# A nanobody against a DUF120 domain-containing protein

The target is a DUF120 domain-containing protein from Hyellaceae.

Target sequence: MKKLSSYYIQKTGMVFFPGTLNVHLIEHKYYFPQDCIRLEKEEYEGKVSVSMIPCKICGKEAYILRTDSDTGKHGYSPEQILEIATNVKLRDEFELKDGDIIEVEVNAGQIIPV

Starting nanobody, numbered sequentially rather than by an antibody scheme: QVQLQESGGGLVQAGGSLRLSCAASGNLSGLLFMGWYRQAPGKERELVAGITKNGELDYADSVKGRFTISRDNAKNTVYLQMNSLKPEDTAVYYCAVTLRNPDRPYLRKRYWGQGTQVTVSS

Predicted starting complex, target first:
């Protein structure tokens, strides 16, 4: 298996901390634009392809990741979950706890109520 | 537009050293990553070493401990110091940069140099 982290660096220009933060959208769904950064499973000899969109979380540059096989969690659809990767451990960097409200800014895709 | 000028390739005996340079010019707004790739005959092009805009490094396992990437931000130039060269390192080496796409900033755009041949004889 080829090293996945190298493919993320090549696609994003960022070295991801191993571990992501899941942010739940309560009253909205976020849909990726059709054209986005893609890592195809064939590129890294993996099982699933990944879409990536840059964002800012608490003012820090980051990426929202979604796999083609993502499903909803805990009564939320997959469009209500933002899986966020960046070059630091976000929980420690911003001292985040479950239930904290945080701001995520994106400049692409669609944010739809309900 | 971005232009990349590679230099420093050549023929060297196994165990020797070479230093590659890549000078980037043009509009480098939104630069995210600079790297060296290589392609040997019959093989896919692969990342050898890269450096992010924040100075974070990535190396292929096959070159760790032997190759060092560095950057001179004032000159927009990236270097690859290649020590303890092996015949298996023989390839065309390409410089590449990745920028934000100027039209759709959530996408990326990559520019490539023309390549420089590195040949390591036994």
């Amino acid at each position: 298996m080829k090293k996945l982290s190298s493919y993320y660096i090549q696609k994003t220009g960022m070295v991801f901390f191993p571990g992501t933060l899941n942010v739940h959208l309560i009253e909205h769904k976020y849909y990726f634009p059709q054209d986005c950064i893609r890592l195809e499973k064939e590129e890294y000899e993996g099982k699933v392809s990944v879409s990536m969109i840059p964002c800012k979380i608490c003012g820090k540059e980051a990426y929202i990741l979604r796999t083609d096989s993502d499903t909803g969690k805990h009564g939320y659809s997959p469009e209500q979950i933002l899986e966020i990767a960046t070059n630091v451990k976000l929980r420690d960097e911003f001292e985040l706890k479950d239930g904290d409200i945080i701001e995520v800014e994106v400049n692409a895709g669609q944010i739809i109520p309900v | 537009q971005v232009q990349l000028q590679e230099s420093g390739g050549g023929l060297v005996q196994a165990g020797g050293s070479l230093r590659l340079s890549c000078a980037a010019s043009g509009n480098l707004s939104g630069l995210l990553f600079m790297g060296w790739y290589r392609q040997a005959p019959g093989k896919e092009r692969e990342l050898v070493a890269g450096i992010t805009k924040n100075g974070e490094l990535d190396y292929a396992d096959s070159v760790k401990g032997r190759f060092t990437i560095s950057r001179d931000n004032a000159k927009n130039t990236v270097y690859l110091q290649m020590n303890s060269l092996k015949p298996e390192d023989t390839a065309v080496y390409y410089c590449a940069v990745t920028l934000r796409n100027p039209d759709r900033p959530y996408l990326r755009k990559r520019y490539w140099g023309q390549g420089t041949q590195v040949t390591v004889s036994s």

All structures and outcomes here come from computed predictions, not from measurements.

## The binder's CDR loops

The first design changed binder Phe33 to Ser and Tyr106 to Trp. Phe33 had rested on target Ile9, while Tyr106 lay against target Pro33, Asp35, Ile53, Pro54 and Ala108 and hydrogen-bonded to Asp35. Predicted affinity decreased sharply, and the starting sequence remained the parent. No reliable pose emerged. Serine may offer too little nonpolar surface, or tryptophan may fit the tyrosine's site poorly.

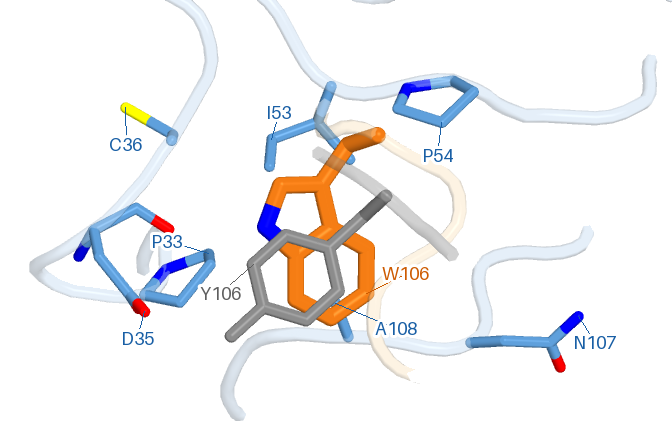
Tyr106 to Trp, overlaid on the parent's pose near target Pro33, Asp35, Ile53 and Pro54, with the old side chain gray, the new one orange and target residues blue. The close-ups each come from a single predicted structure, whose polar contacts are dashed; the description keeps to bonds found in a majority of the models.

Next came Pro105 to His and Arg110 to Leu in CDR3. Pro105 had no stable partner, and Arg110 hydrogen-bonded to the backbone of target Gln10. Predicted binding was stronger, making this the new parent. His105 packed against target Asn107 and hydrogen-bonded to its backbone, which proline's side chain cannot do, while Leu110 leaned on Gln10. These contacts may have outweighed the hydrogen bonds lost around target Gln10 and Ser6.

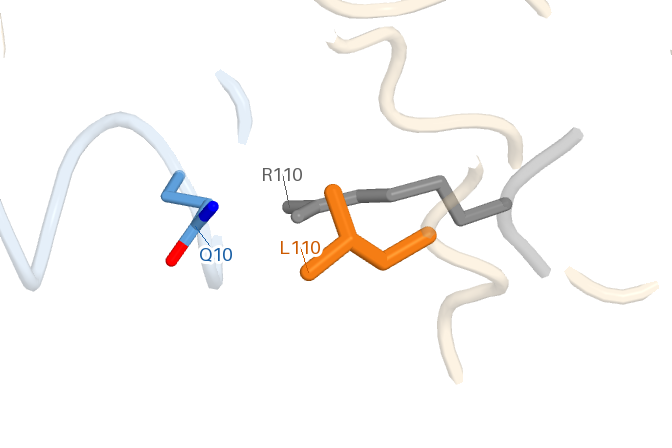
Arg110 to Leu beside target Gln10.

Thr52 to Ile was paired with Thr98 to Ser. In the parent, Thr52 touched target Ile9 and Thr98 hydrogen-bonded to the Gln10 backbone. The predicted effect was strongly negative, with no dependable complex. Isoleucine might crowd position 52, or serine might fill too little space at 98.

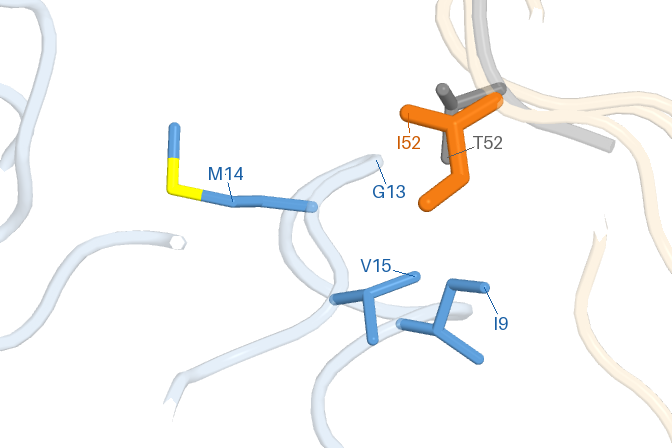
Thr52 to Ile, overlaid on the parent's pose near target Ile9, Gly13, Met14 and Val15.

Another design changed Leu57 to Thr and Arg100 to Gln. Leu57 only grazed target Val15, and Arg100 had no persistent contact in this parent. It scored below the parent and was dropped. Neither position gained a partner, but binder Lys53 and Arg104 lost their salt bridges to target Glu61 and Asp35, suggesting an indirect effect.

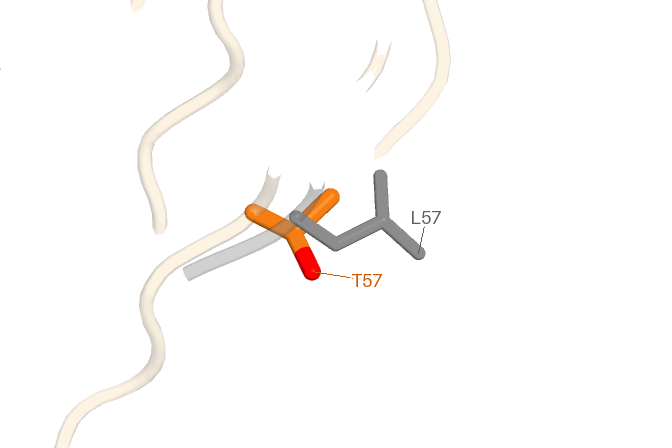
Leu57 to Thr, with no target residue close enough to be drawn.

In CDR3, Asp103 to Tyr accompanied Arg104 to Asn. Asp103 made no lasting contact, whereas Arg104 formed a salt bridge with target Asp35. The pair was predicted to be highly deleterious. No pose could be trusted, plausibly because neutral asparagine cannot replace that charge pairing, though the tyrosine may also have contributed.

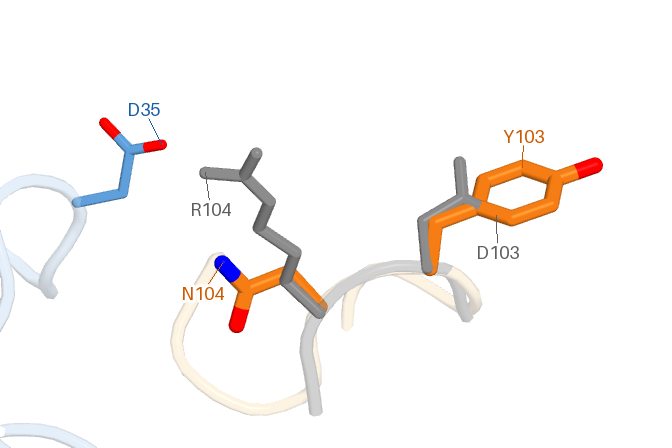
Arg104 to Asn and Asp103 to Tyr near target Asp35.

## The target's N-terminal helix and nearby loops

Glu56 to Asp, Thr98 to Leu and Arg100 to Gln were made together. Glu56 had packed against and hydrogen-bonded to target Asn87, Thr98 bonded to the Gln10 backbone, and Arg100 was unengaged. Predicted affinity increased, and all three mutations were carried forward. The shorter Asp56 kept the Asn87 bond and touched target Val15, while Leu98 covered target Gln10 and Thr12. Closer packing is a reasonable explanation, since Gln100 still had no steady partner.

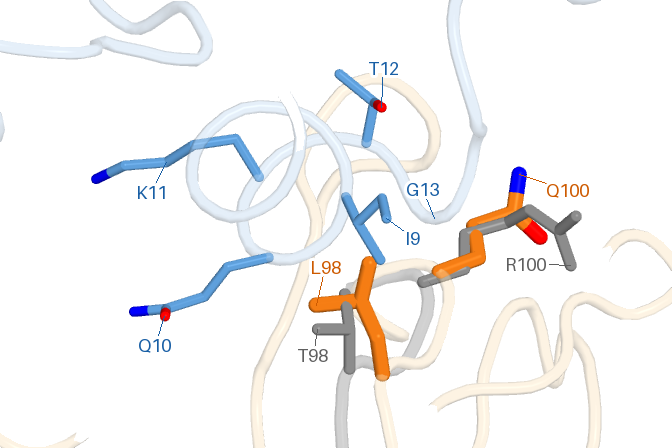
Thr98 to Leu and Arg100 to Gln, with target Ile9 through Gly13.

The following design combined Phe33 to Met in CDR1 with Tyr59 to Asp in CDR2. Phe33 sat on target Ile9, and Tyr59 made a backbone hydrogen bond with target Lys3. It scored above the parent and replaced it. Both contacts persisted, and binder framework residues Arg45 and Glu46 gained contacts with target Lys2. Flexible methionine may settle better against the helix, and aspartate may suit the nearby lysines.

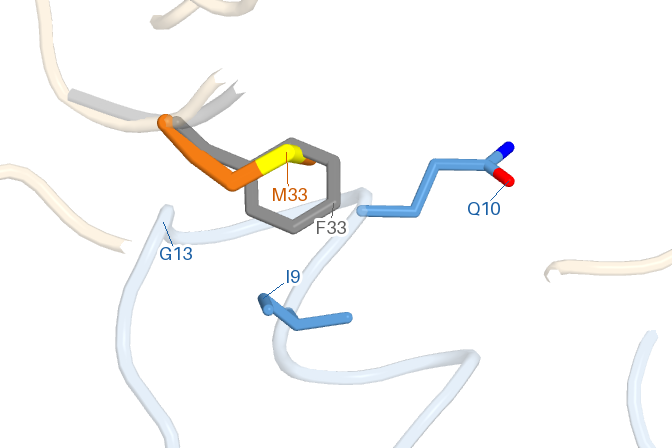
Phe33 to Met beside target Ile9, Gln10 and Gly13.

Leu32 to Phe, Asp58 to Phe and Tyr106 to Ile followed. Leu32 brushed target Thr12 and Gly13, Asp58 formed a salt bridge with target Lys3 and a hydrogen bond with Ser5, and Tyr106 occupied its site by target Asp35. Predicted binding was far weaker, and no credible pose was found. The new side chains at 58 and 106 cannot make the old polar contacts, a likely cost.

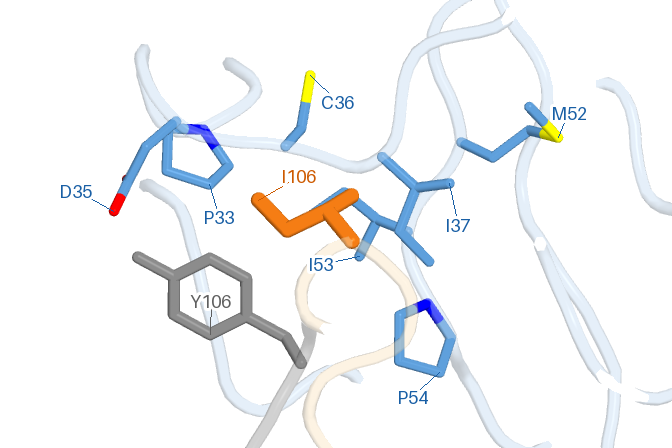
Tyr106 to Ile, overlaid on the parent's pose near target Pro33, Asp35, Ile53 and Pro54.

Within CDR2, Asn54 was changed to Ser, Asp56 to Glu and Asp59 to Phe. Asn54 barely reached target Asn87, Asp56 contacted target Val15 and Asn87, and Asp59 made the backbone bond with Lys3. The result scored far below the parent. Ser54 stayed peripheral and Glu56 kept both partners, but Phe59 only skimmed Lys3. Binder Asp61 lost its salt bridge to Lys3, and His105 left target Asn107. A loosened hold on Lys3 may explain part of the drop.

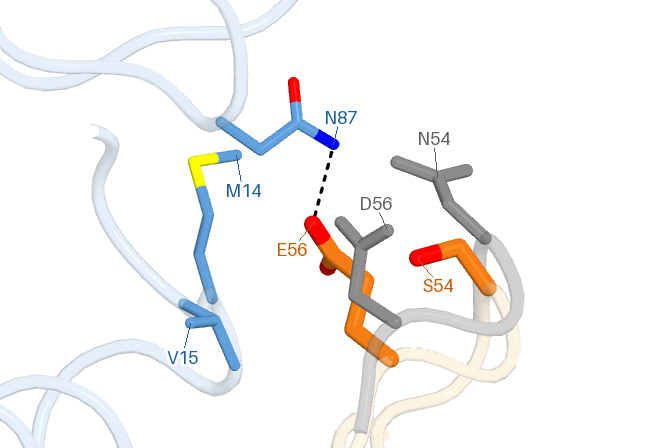
Asp56 to Glu and Asn54 to Ser near target Met14, Val15 and Asn87.

## The target's Asp35 and Asn87 regions

One design changed Asp56 to Ser, Arg104 to Lys and Tyr106 to Phe. Asp56 had hydrogen-bonded to target Asn87, while Arg104 and Tyr106 both engaged target Asp35. Predicted affinity fell steeply, leaving no reliable pose. Even conservative swaps may matter here: phenylalanine lacks tyrosine's hydroxyl, and lysine offers fewer hydrogen-bonding options than arginine. Serine may also have fallen short of Asn87.

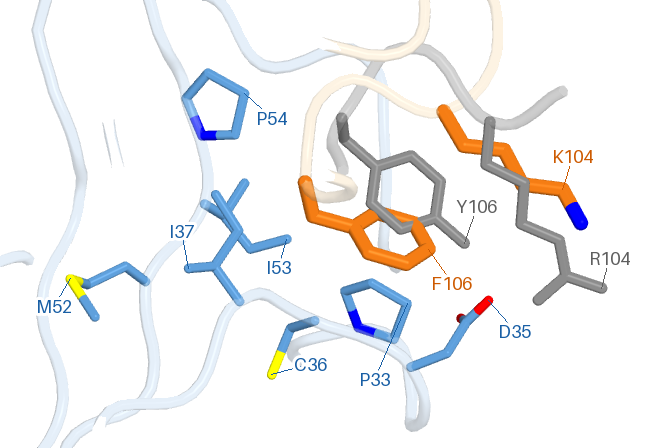
Tyr106 to Phe and Arg104 to Lys, overlaid on the parent's pose near target Pro33, Asp35 and Ile53.

Asn54 to Phe was tested with Leu57 to Thr. The old residues lay at the edge of the interface, lightly touching target Asn87 and Val15, respectively. The combination was predicted to be neutral, so the parent was retained. Phe54 packed against target Met14 and Glu61, and Thr57 remained marginal. Added contact evidently need not improve a prediction.

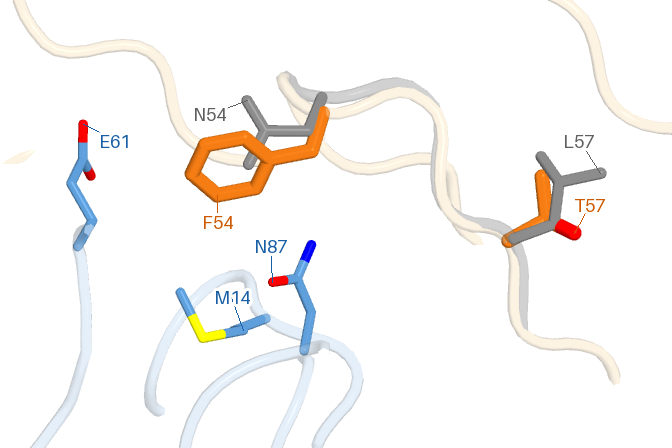
Asn54 to Phe and Leu57 to Thr, with target Met14, Glu61 and Asn87.

## CDR3 and its neighbors

Asp59 to Tyr, His105 to Thr and Arg108 to Glu came next. Asp59 had bonded to target Lys3 and His105 to target Asn107. Arg108 lay across target Ile37, Pro54 and Tyr63, hydrogen-bonding to the tyrosine. Predicted binding was much weaker. The nanobody adopted a different pose, with Tyr59 disengaged, Thr105 on target Lys47, and Glu108 by target Leu4, Ser5 and Pro18. Losing the original CDR3 contacts probably contributed to the move.

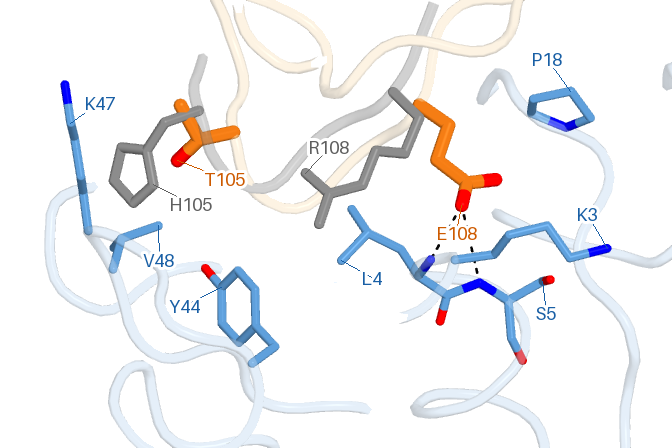
Arg108 to Glu and His105 to Thr, with the parent overlaid on the variant's pose near target Leu4, Ser5, Pro18 and Lys47.

A further design carried Asp56 to Ala and Leu98 to Thr. Asp56 had contacted target Val15 and Asn87, and Leu98 covered target Gln10 and Thr12. It ranked far below the parent in predicted affinity, without a convincing pose. Threonine had been workable at 98 in earlier parents, so suspicion falls on alanine's inability to hydrogen-bond to Asn87, or on the combination.

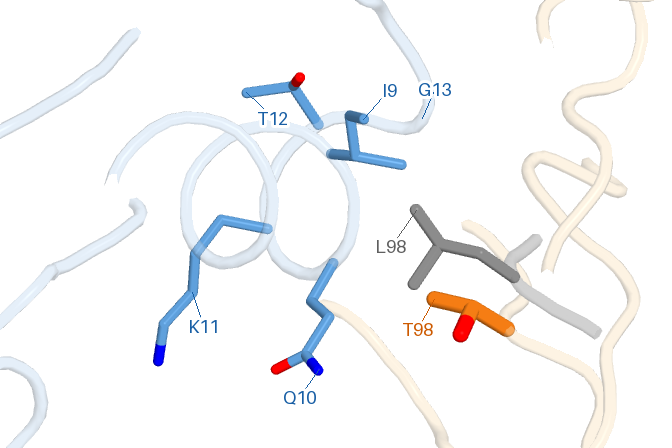
Leu98 to Thr beside target Ile9 through Gly13.

Arg108 to Glu was then combined with Leu110 to Phe. Arg108 had spanned target Ile37, Pro54 and Tyr63, and Leu110 rested on target Gln10. The predicted effect was severely negative, and the complex could not be placed reliably. Glutamate shortens the side chain and reverses its charge, while phenylalanine may crowd the helix.

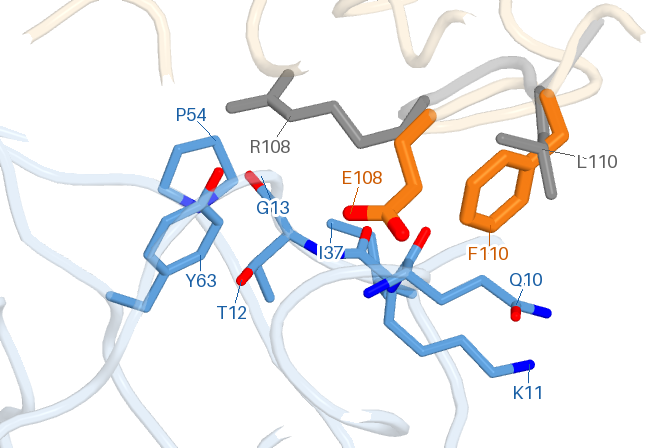
Arg108 to Glu and Leu110 to Phe, overlaid on the parent's pose near target Gln10, Ile37, Pro54 and Tyr63.

Leu98 to Val and Arg108 to Ser altered the residues facing target Gln10 and Thr12 and the patch around target Tyr63, respectively. Predicted affinity decreased greatly, with no trustworthy pose. Both replacements are shorter and may have left gaps. Serine's result hints that position 108 needs reach, beyond simply avoiding negative charge.

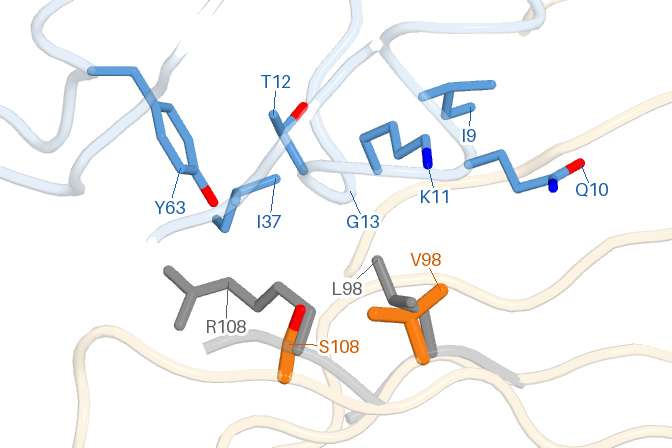
Arg108 to Ser and Leu98 to Val, overlaid on the parent's pose near target Gln10, Thr12, Ile37 and Tyr63.

Arg104 to Glu was paired with Leu107 to Arg. Arg104 had supplied the salt bridge to target Asp35, and Leu107 touched target Cys36. This design was predicted to be deleterious and was set aside. Glu104 put a negative charge beside Asp35, probably causing repulsion. Arg107 packed against Asp35 without forming a salt bridge, and binder His105 lost its hydrogen bond to target Asn107.

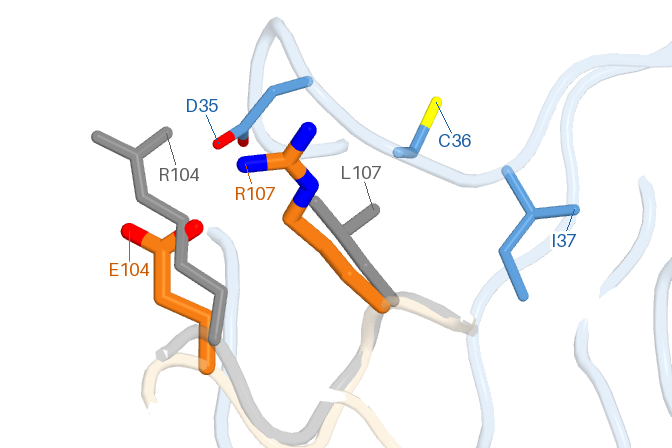
Leu107 to Arg and Arg104 to Glu near target Asp35, Cys36 and Ile37.

Leu32 to Asp, Asp58 to Phe and Leu107 to Pro were also tried. Leu32 had skimmed target Thr12 and Gly13, Asp58 held target Lys3 and Ser5, and Leu107 met target Cys36. Predicted binding weakened drastically, and no pose was dependable. Phe58 again removed a salt bridge, although proline could also have distorted CDR3.

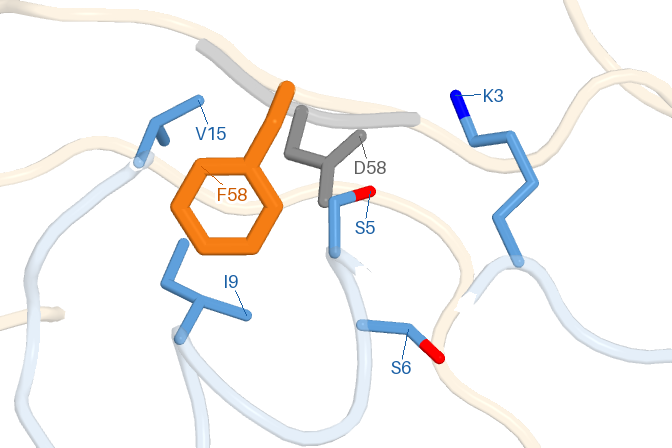
Asp58 to Phe, overlaid on the parent's pose near target Lys3, Ser5, Ser6 and Ile9.

## The whole interface

The best design was the parent that gained Phe33 to Met and Tyr59 to Asp, on top of Glu56 to Asp, Thr98 to Leu, Arg100 to Gln, Pro105 to His and Arg110 to Leu. It scored far above the start, with a confidently predicted interface.

Its sequence: QVQLQESGGGLVQAGGSLRLSCAASGNLSGLLMMGWYRQAPGKERELVAGITKNGDLDDADSVKGRFTISRDNAKNTVYLQMNSLKPEDTAVYYCAVLLQNPDRHYLRKLYWGQGTQVTVSS

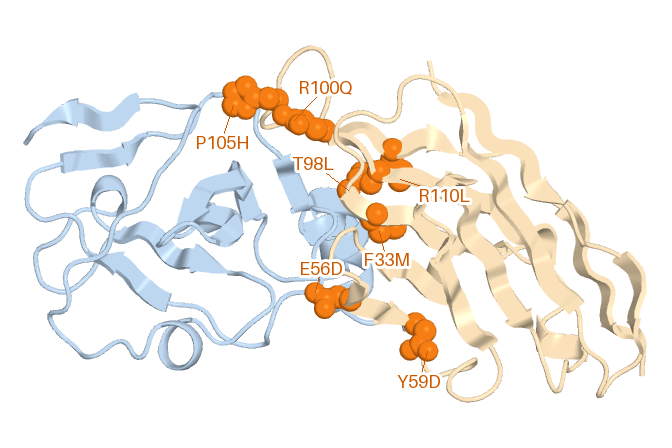
The final complex, with the target pale blue, the binder pale orange and side chains that differ from the start as orange spheres.

Because mutations were tested in groups, preferences at single positions are inferences. Along the target's N-terminal helix, the predictions favor medium-sized nonpolar side chains: binder Met33 on target Ile9, and Leu98 and Leu110 around target Gln10. They favor acidic residues near target Lys2 and Lys3, supplied by binder Glu44, Asp58, Asp59 and Asp61. An acid at binder position 56 suits target Asn87, and binder Lys53 pairs with target Glu61.

In CDR3, the predictions favor Arg104 opposite target Asp35, His105 against target Asn107, and a long, basic Arg108 across target Ile37, Pro54 and Tyr63. Binder Tyr106 offers both a ring for the Pro33, Ile53 and Pro54 patch and a hydroxyl for Asp35. Every design that replaced Asp58, Arg104, Tyr106 or Arg108 had weaker predicted binding. The changes to avoid are acids at 104 or 108, small residues at 56 or 108, and phenylalanine in place of the aspartates near target Lys3.